# Substitutions in an antibody Fv directed at a putative acyl carrier protein

The target is a putative acyl carrier protein from Actinomycetes: MTKETIRTVLLQEISAEIAIPPADIDDQASFMRLGVSSVQALKIISRLRKQLDLDINPVALFEFKTVDDISEYLAEEAAA

The starting binder is an antibody Fv with a heavy chain (HC) and a light chain (LC): VH: EVQLVQSGAEVKKPGESLKISCKGSGYTSPILAIGWVRQMPGKGLEWMGDIFPAISDPYYSEKFKVQVTISADKSISTAYLQWSSLKASDTAMYYCARVDYDEIPALDYWGQGTLVTVSS VL: DIVMTQTPLSLSVTPGQPASISCRSSQSVLDIDGDNLLHWYLQKPGQSPQLLIYEASNRFEGVPDRFSGSGSGTDFTLKISRVEAEDVGVYYCMQNREGKITFGQGTKVEIK

Structure prediction before any mutation:
């Protein structure tokens, strides 16, 4: 699964939480800058790990600055 | 202040079920994780897994993944550790501890421990 | 999993003398911000573990300044400038990179 595929799914999940079209979401921004709360971010990553069958702890999201960084992390975990 | 209070010591037989608890108080953080740590007699610390009570989504270390169930009741700030069928090798001290990712990214406050003794 | 290796596993110290404990990780515990997700704990006899140092070098609230932590990446050191009787117990390093916690084996510190 590629970083671009994961980024697309992640942007769709963010879009559903904040009601902004995926195309308008800046993936160089943090969840906080996008108006996504810590609880919302945890829910998004929790759903995504189940959807993608990833062995990750959703708390790992707190170690990354941007949506793009998180997408790269998830792509690395999917390749492992 | 911040306090984690665990349920009392247990003496059980192999094959019995058990659910122990960890109740948090003295903090208002909207988000924190509660972790469970095992210490076998005379041994070191082993992380078993954690849970964010707010989303009720546990994560397990691989060693404990199918051995225990971690759950939470966010309405009473309580996390649980549960066995469906205890073994003598489950005899250990079990600690809960918390991480508040809005503060310090470490297990900063620990419960007093729950001693579980499983003897045949 | 990131393996944490402590040395020594046991240490006997004359009161008032310094002590030093090493912790090595099998992989870097630096996060993207350059923070070391490496922490030190003390378990006194009969007690729960308590946090001493977080993120390699920050003393937790209430921890005496005779405790200090240093290191980065994979090599870390806990120092006690003057060991007191109340410092007896087992010291653990811990890393929590990516929320996948592992502890070192522990270092038992005794007074001789």
């Amino acid at each position: 699964m590629t970083k671009e595929t994961i980024r697309t799914v992640l942007l769709q999940e963010i879009s559903a939480e904040i009601a902004i079209p995926p195309a308008d979401i800046d993936d160089q921004a943090s969840f906080m800058r996008l108006g996504v709360s810590s609880v919302q971010a945890l829910k998004i990553i929790s759903r995504l790990r189940k959807q993608l069958d990833l062995d990750i702890n959703p708390v790992a999201l707190f170690e990354f600055k941007t949506v793009d960084d998180i997408s790269e992390y998830l792509a690395e975990e999917a390749a492992a | 202040e911040v306090q984690l209070v665990q349920s009392g010591a247990e003496v059980k037989k192999p094959g019995e079920s058990l659910k122990i608890s960890c109740k948090g108080s003295g903090y208002t953080s909207p988000i924190l994780a509660i972790g469970w740590v095992r210490q076998m007699p005379g041994k070191g610390l082993e992380w078993m897994g954690d849970i964010f009570p707010a989303i009720s989504d546990p994560y397990y270390s691989e060693k404990f993944k199918v051995q225990v169930t971690i759950s939470a009741d966010k309405s009473i700030s309580t996390a649980y550790l549960q066995w469906s069928s205890l073994k003598a090798s489950d005899t250990a001290m079990y600690y809960c501890a918390r991480v508040d990712y809005d503060e310090i990214p470490a297990l900063d406050y620990w419960g007093q421990g729950t001693l579980v003794t499983v003897s045949s | 999993d990131i393996v944490m290796t402590q040395t020594p596993l046991s240490l006997s110290v004359t009161p008032g003398q310094p002590a030093s404990i090493s912790c090595r990780s099998s992989q870097s515990v630096l996060d993207i911000d350059g923070d070391n997700l490496l922490h030190w704990y003390l378990q006194k006899p009969g007690q729960s573990p308590q946090l001493l140092i977080y993120e390699a070098s920050n003393r937790f609230e209430g921890v005496p300044d005779r405790f200090s932590g240093s290191g980065s990446g994979t090599d870390f050191t806990l120092k006690i400038s003057r060991v007191e009787a109340e410092d007896v117990g087992v010291y653990y390093c811990m890393q929590n990179r990516e929320g996948k916690i592992t502890f070192g084996q522990g270092t038992k510190v005794e007074i001789k």

All structures and effects described here come from computation rather than measurement, and real binding may differ. Binder residues carry the prefix HC or LC, and numbering runs sequentially along each chain instead of following an antibody scheme.

The site spans helices and loops of the target. In the starting model, its nonpolar residues Leu42, Val59 and Phe62 are covered by HC Ile31, HC Phe52, HC Ile55 and HC Tyr101. The binder's CDR-H2 loop also meets a polar helical face (target Ser46, Arg49 and Lys50) and a loop (target Asp55, Ile56 and Asn57). The light chain reaches that same loop and extends over target Glu63, Lys65, Asp69, Tyr73 and Glu77. Each mutant is made from, and compared with, the current lead, which at first is the starting Fv.

1. Within the binder, the HC Asp50Pro substitution greatly decreases predicted affinity for the target. HC Asp50, in CDR-H2, forms a hydrogen bond with target Asn57, whereas the mutant cannot be placed reliably on the target. Proline has no polar side-chain group to make that bond, and its ring restricts the backbone, so either property could contribute.

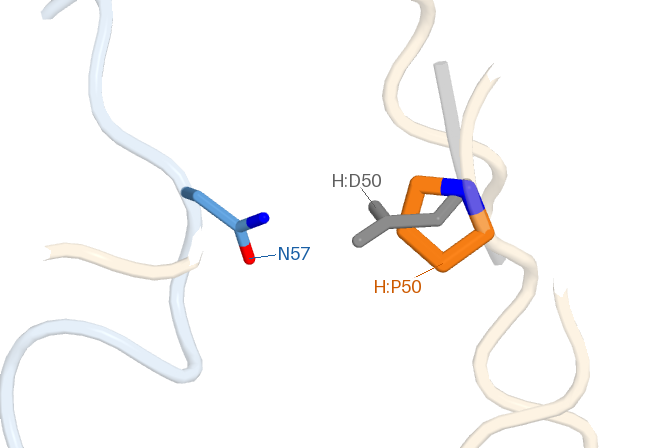
HC Asp50Pro is shown beside target Asn57, with the old side chain in gray, the new one in orange and the target residue in blue. Dashes in these pictures mark polar contacts in a single prediction; the description keeps to bonds found in a majority of the models.

2. Applied to the current lead, LC Lys100Ser is predicted to disfavor binding strongly. From CDR-L3, the lysine donates a hydrogen bond to the backbone of target Asp55 and forms a salt bridge with target Glu77. With serine, no dependable bound arrangement emerges. A short, neutral side chain probably cannot reach the partners available to lysine's long, charged one.

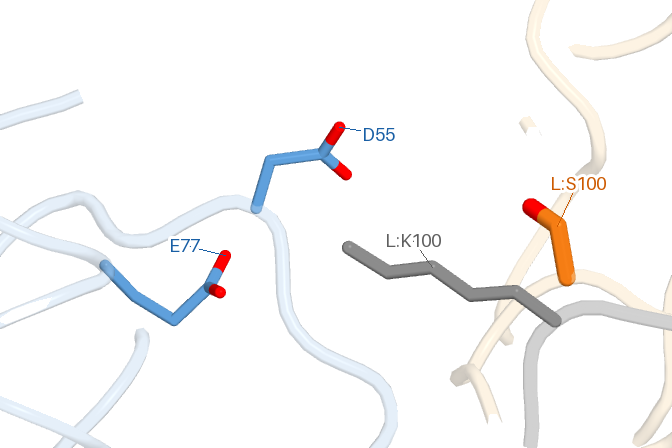
LC Lys100Ser is laid onto the current lead's pose, with target Asp55 and Glu77.

3. The expected effect of HC Tyr59Ser on affinity is highly detrimental. This CDR-H2 tyrosine lies against target Asp55, Ile56 and Asn57 and hydrogen-bonds to Asp55. The mutant's position on the target is uncertain. Serine retains a hydroxyl group but lacks the ring, which likely serves both to cover the target loop and to hold the hydroxyl within reach of its partner.

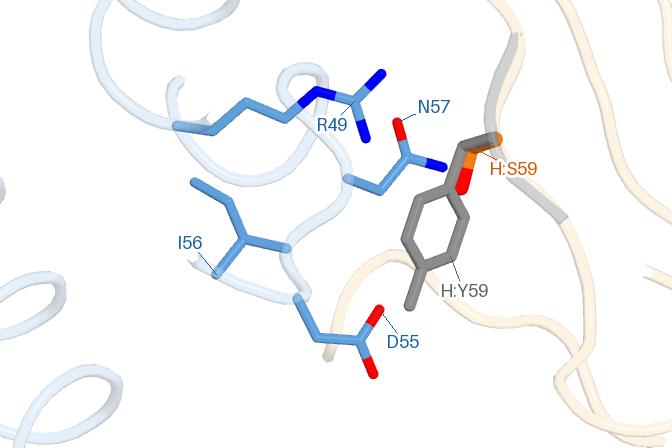
HC Tyr59Ser is superimposed on the current lead's pose near target Arg49, Asp55, Ile56 and Asn57.

4. The HC Asp50Ser change sharply lowers the binder's computed affinity. It removes the carboxylate at the position that hydrogen-bonds to target Asn57, and no convincing complex results. Serine is polar and free of proline's backbone constraint, yet it also fares badly. Loss of aspartate's reach or charge is therefore the simplest explanation for both mutants.

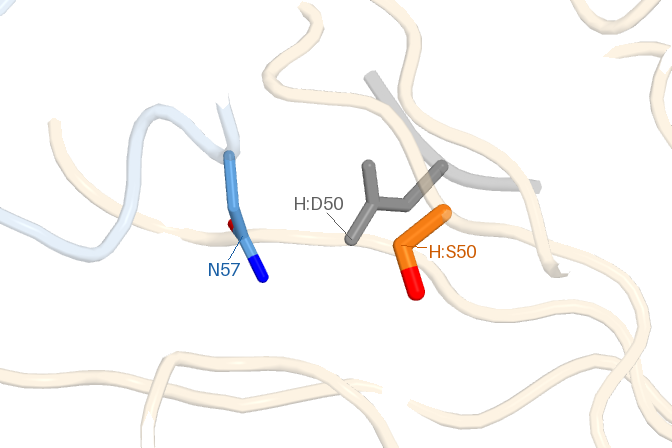
HC Asp50Ser is shown with target Asn57.

5. Introduced into the current lead, LC Arg97His strongly disfavors modelled binding. This CDR-L3 arginine only grazes target Glu63, yet the histidine mutant has no well-defined placement. So slight a contact does not explain so large a loss. Arginine may support the shape of its loop or supply positive charge near an acidic surface, which the mostly neutral histidine would do poorly.

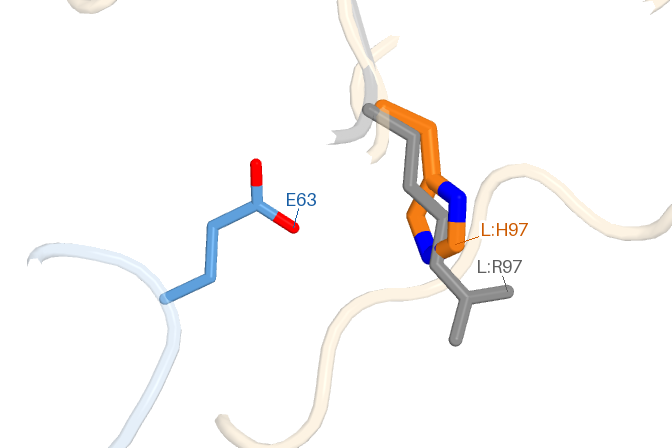
LC Arg97His is laid onto the current lead's pose beside target Glu63.

6. The predicted effect of HC Asp57Tyr on affinity is detrimental. The CDR-H2 aspartate hydrogen-bonds to target Ser46 and forms salt bridges with target Arg49 and Lys50. Tyrosine rests against the same residues and hydrogen-bonds to Lys50, but cannot pair with their charges. Elsewhere, LC Arg97 gains a salt bridge with target Glu63, while HC Tyr59 loses its hydrogen bond to target Asp55. On balance, added packing appears to be a poor exchange for a negative charge at this basic patch.

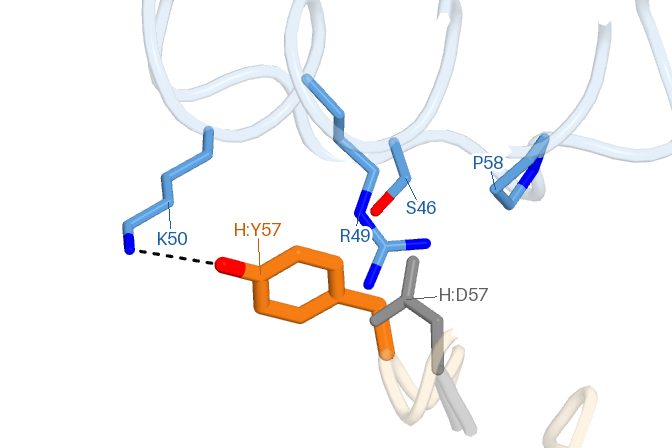
HC Asp57Tyr is shown among target Ser46, Arg49, Lys50 and Pro58.

7. Within the binder, HC Tyr59Arg greatly reduces expected affinity. Arginine might in principle pair with target Asp55, the tyrosine's hydrogen-bond partner, but the mutant finds no trustworthy fit. A flexible, charged chain seems unable to replace a flat ring lying along target Asp55, Ile56 and Asn57.

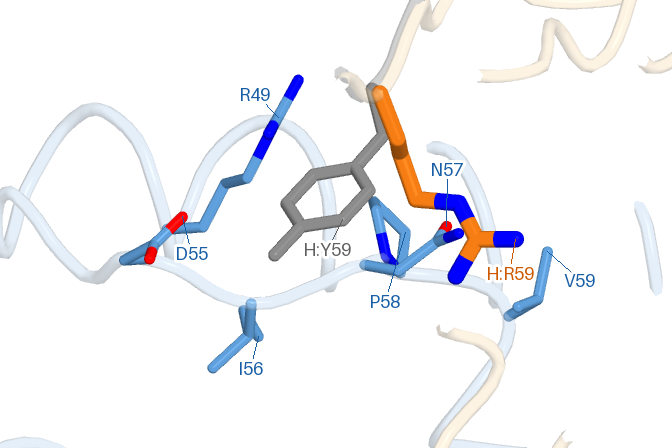
HC Tyr59Arg is overlaid on the current lead's pose, with target Arg49 and Asp55 through Val59.

8. Applied to the current lead, LC Arg97Asn is computed to disfavor binding severely. In place of a complex in which arginine brushes target Glu63, there is only an uncertain arrangement. The contacts again leave the loss unexplained. Asparagine and histidine can both form hydrogen bonds, so their shared outcome suggests that arginine's length or charge matters more than polarity alone.

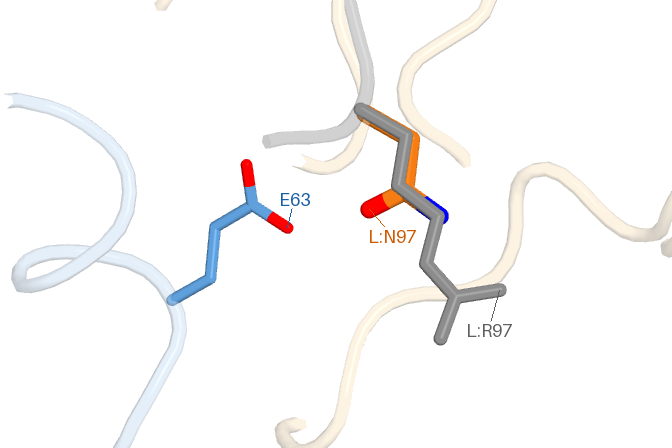
LC Arg97Asn is superimposed on the current lead's pose next to target Glu63.

9. The modelled effect of HC Phe52Asn on affinity is highly detrimental. The phenylalanine, in CDR-H2, sits against target Leu42 and Val59, and without it the Fv has no reliable orientation on the target. Burying nonpolar surfaces together shields them from water. Asparagine, being smaller and polar, probably covers this patch poorly and finds no partner there for its amide.

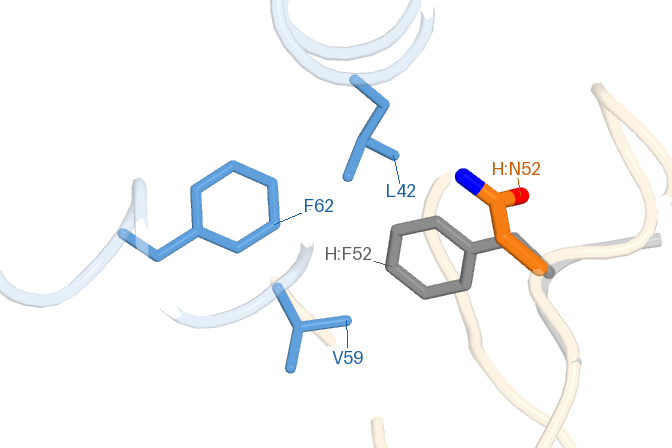
HC Phe52Asn is laid onto the current lead's pose, with target Leu42, Val59 and Phe62.

10. The HC Tyr59Thr change causes a large fall in predicted affinity. Threonine offers a hydroxyl and a methyl group where tyrosine spans target Asp55 to Asn57, and the resulting complex is poorly defined. Taken with serine and arginine, it suggests that neither a hydroxyl nor length is sufficient without the aromatic ring.

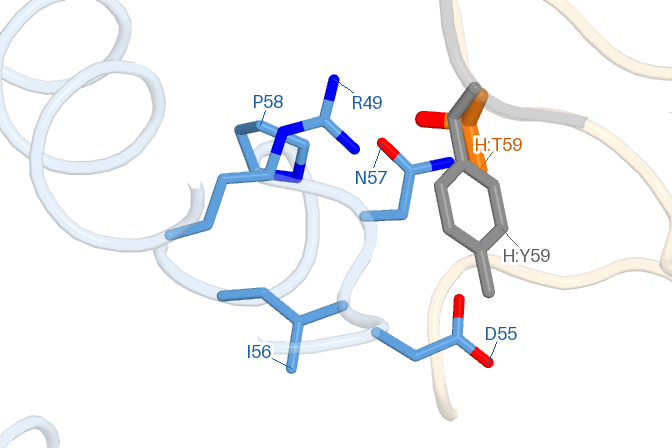
HC Tyr59Thr is overlaid on the current lead's pose near target Arg49 and Asp55 through Pro58.

11. In the current lead, LC Lys100Asp is expected to disfavor binding. The lysine's links to the target Asp55 backbone and to target Glu77 disappear. The Fv adopts a different pose, in which the aspartate makes no lasting contact. Although the charge is reversed beside acidic residues, the loss is smaller than with serine, perhaps because this alternative pose is available. Both mutants point to a role for lysine in holding the original arrangement.

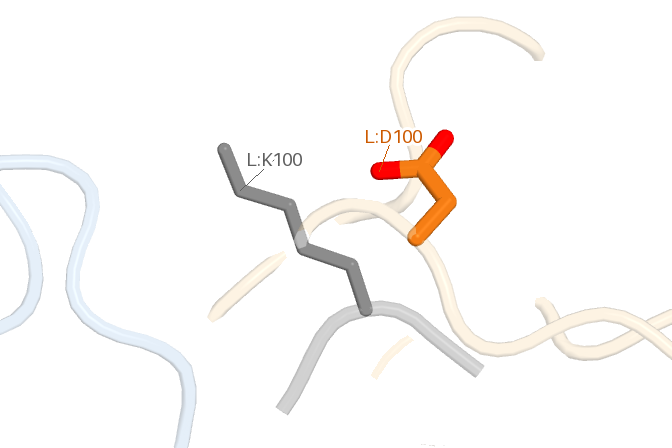
LC Lys100Asp is shown with the current lead laid onto the mutant's pose and no target residue near enough to draw.

12. The computed effect of HC Asp102Glu on affinity is beneficial. The CDR-H3 aspartate makes only glancing contact with target Ser38, and the glutamate has no consistent partner on the target. The substitution keeps the charge and adds a methylene group, but the contacts do not reveal why this helps. The mutant becomes the current lead.

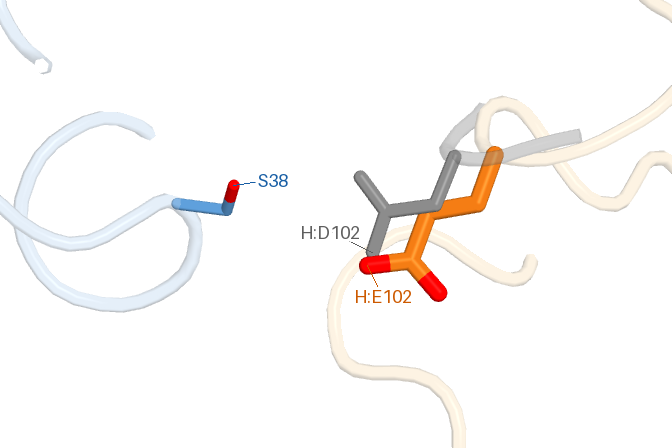
HC Asp102Glu is shown with target Ser38.

13. Within the binder, LC Asn96Ile increases predicted affinity for the target. Both the old and the new CDR-L3 side chain merely skim target Glu63, but nearby LC Glu98 gains packing against target Ala60. The benefit may thus be indirect, with the branched, nonpolar isoleucine adjusting how the loop sits. It is carried forward alongside HC Asp102Glu.

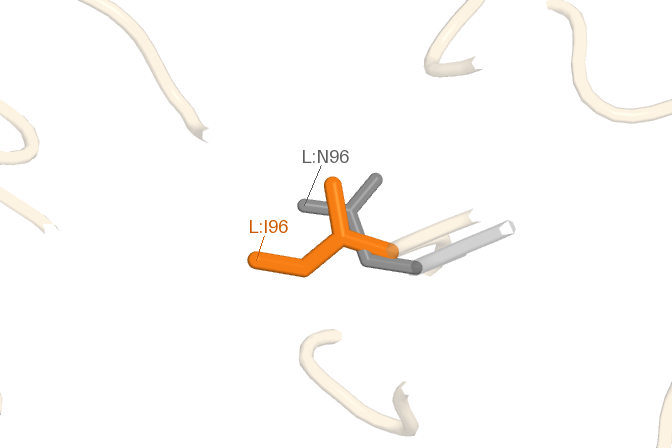
LC Asn96Ile is shown with no target residue close enough to be drawn.

14. Applied to the current lead, HC Tyr59Asp strongly disfavors predicted binding. In this lead, the tyrosine hydrogen-bonds to target Asp55 and lies against target Ile56 and Asn57. The mutant cannot be positioned with any certainty. Loss of the ring is again the likely cause, possibly compounded by repulsion between the new carboxylate and target Asp55.

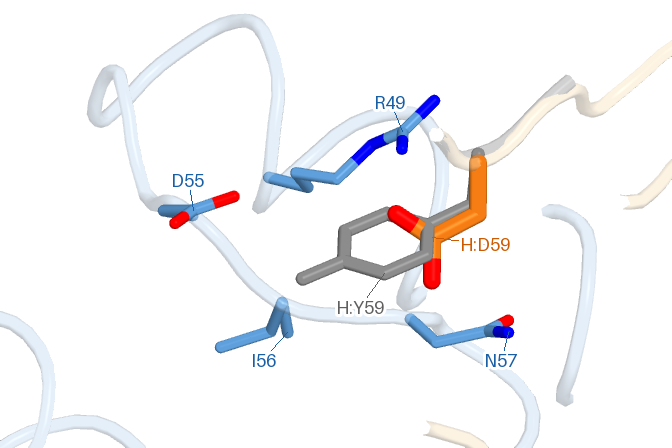
HC Tyr59Asp is laid onto the current lead's pose, with target Arg49, Asp55, Ile56 and Asn57.

15. The expected effect of LC Glu98Arg on affinity is beneficial. The CDR-L3 glutamate contacts target Ala60 and Tyr73 and makes a backbone hydrogen bond to target Glu63, but its negative charge lies close to that of target Glu77. Arginine keeps the packing and the backbone bond, removes the like-charge pairing, and adds a salt bridge with target Glu63 and packing against target Phe64. A better charge match and broader contact probably both contribute, and the substitution joins the current lead.

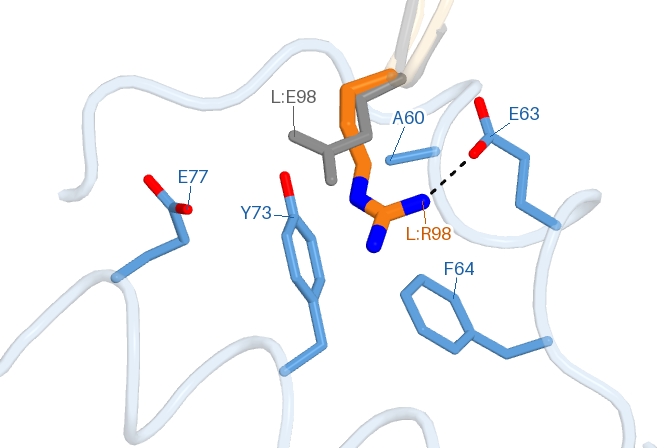
LC Glu98Arg is shown among target Ala60, Glu63, Phe64, Tyr73 and Glu77.

16. The LC Leu30Val change does not appreciably alter the binder's modelled affinity. Neither leucine nor valine at this CDR-L1 position keeps in contact with the target, so a modest shortening of the nonpolar side chain plausibly leaves the interface undisturbed. The current lead keeps its leucine.

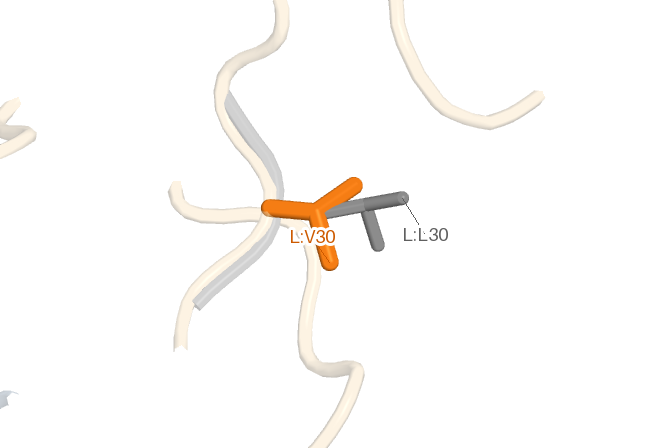
LC Leu30Val is shown with no target residue near enough to appear.

The best design overall combines HC Asp102Glu, LC Asn96Ile and LC Glu98Arg. Its interface is modelled with confidence, and it is predicted to bind far better than the starting Fv.

Its sequence is: VH: EVQLVQSGAEVKKPGESLKISCKGSGYTSPILAIGWVRQMPGKGLEWMGDIFPAISDPYYSEKFKVQVTISADKSISTAYLQWSSLKASDTAMYYCARVDYEEIPALDYWGQGTLVTVSS VL: DIVMTQTPLSLSVTPGQPASISCRSSQSVLDIDGDNLLHWYLQKPGQSPQLLIYEASNRFEGVPDRFSGSGSGTDFTLKISRVEAEDVGVYYCMQIRRGKITFGQGTKVEIK

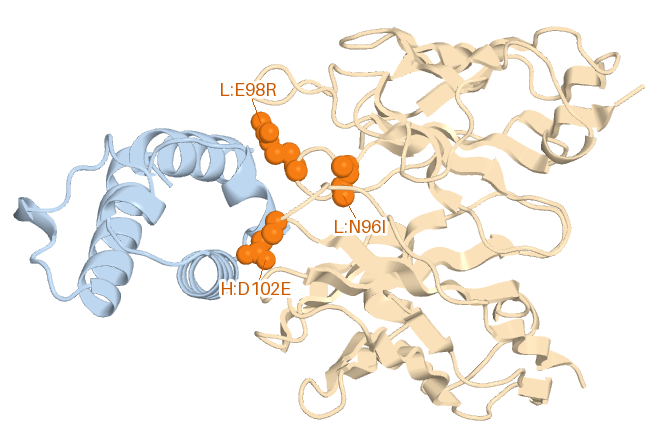
The final complex is shown with the target in pale blue, the binder in pale orange and the side chains of HC Asp102Glu, LC Asn96Ile and LC Glu98Arg as orange spheres.

Against this target, the predictions favor a CDR-H2 that matches each part of the site chemically. Aspartate suits HC position 50, facing target Asn57, and HC position 57, facing target Ser46, Arg49 and Lys50. Phenylalanine at HC position 52 covers target Leu42 and Val59, while tyrosine at HC position 59 lies along the target loop from Asp55 to Asn57.

In CDR-L3, they favor long, positively charged side chains facing the target's acidic surface: LC Arg98 paired with target Glu63, LC Lys100 reaching the backbone of target Asp55, and LC Arg97 despite its scant direct contact. LC Ile96 and HC Glu102 are also preferred, for reasons their own contacts do not settle. The changes to avoid, on these predictions, are trading the CDR-H2 aromatic rings for small polar or charged groups, removing the CDR-H2 aspartates, replacing the basic residues of CDR-L3 with shorter neutral ones, and placing negative charge near target Glu77.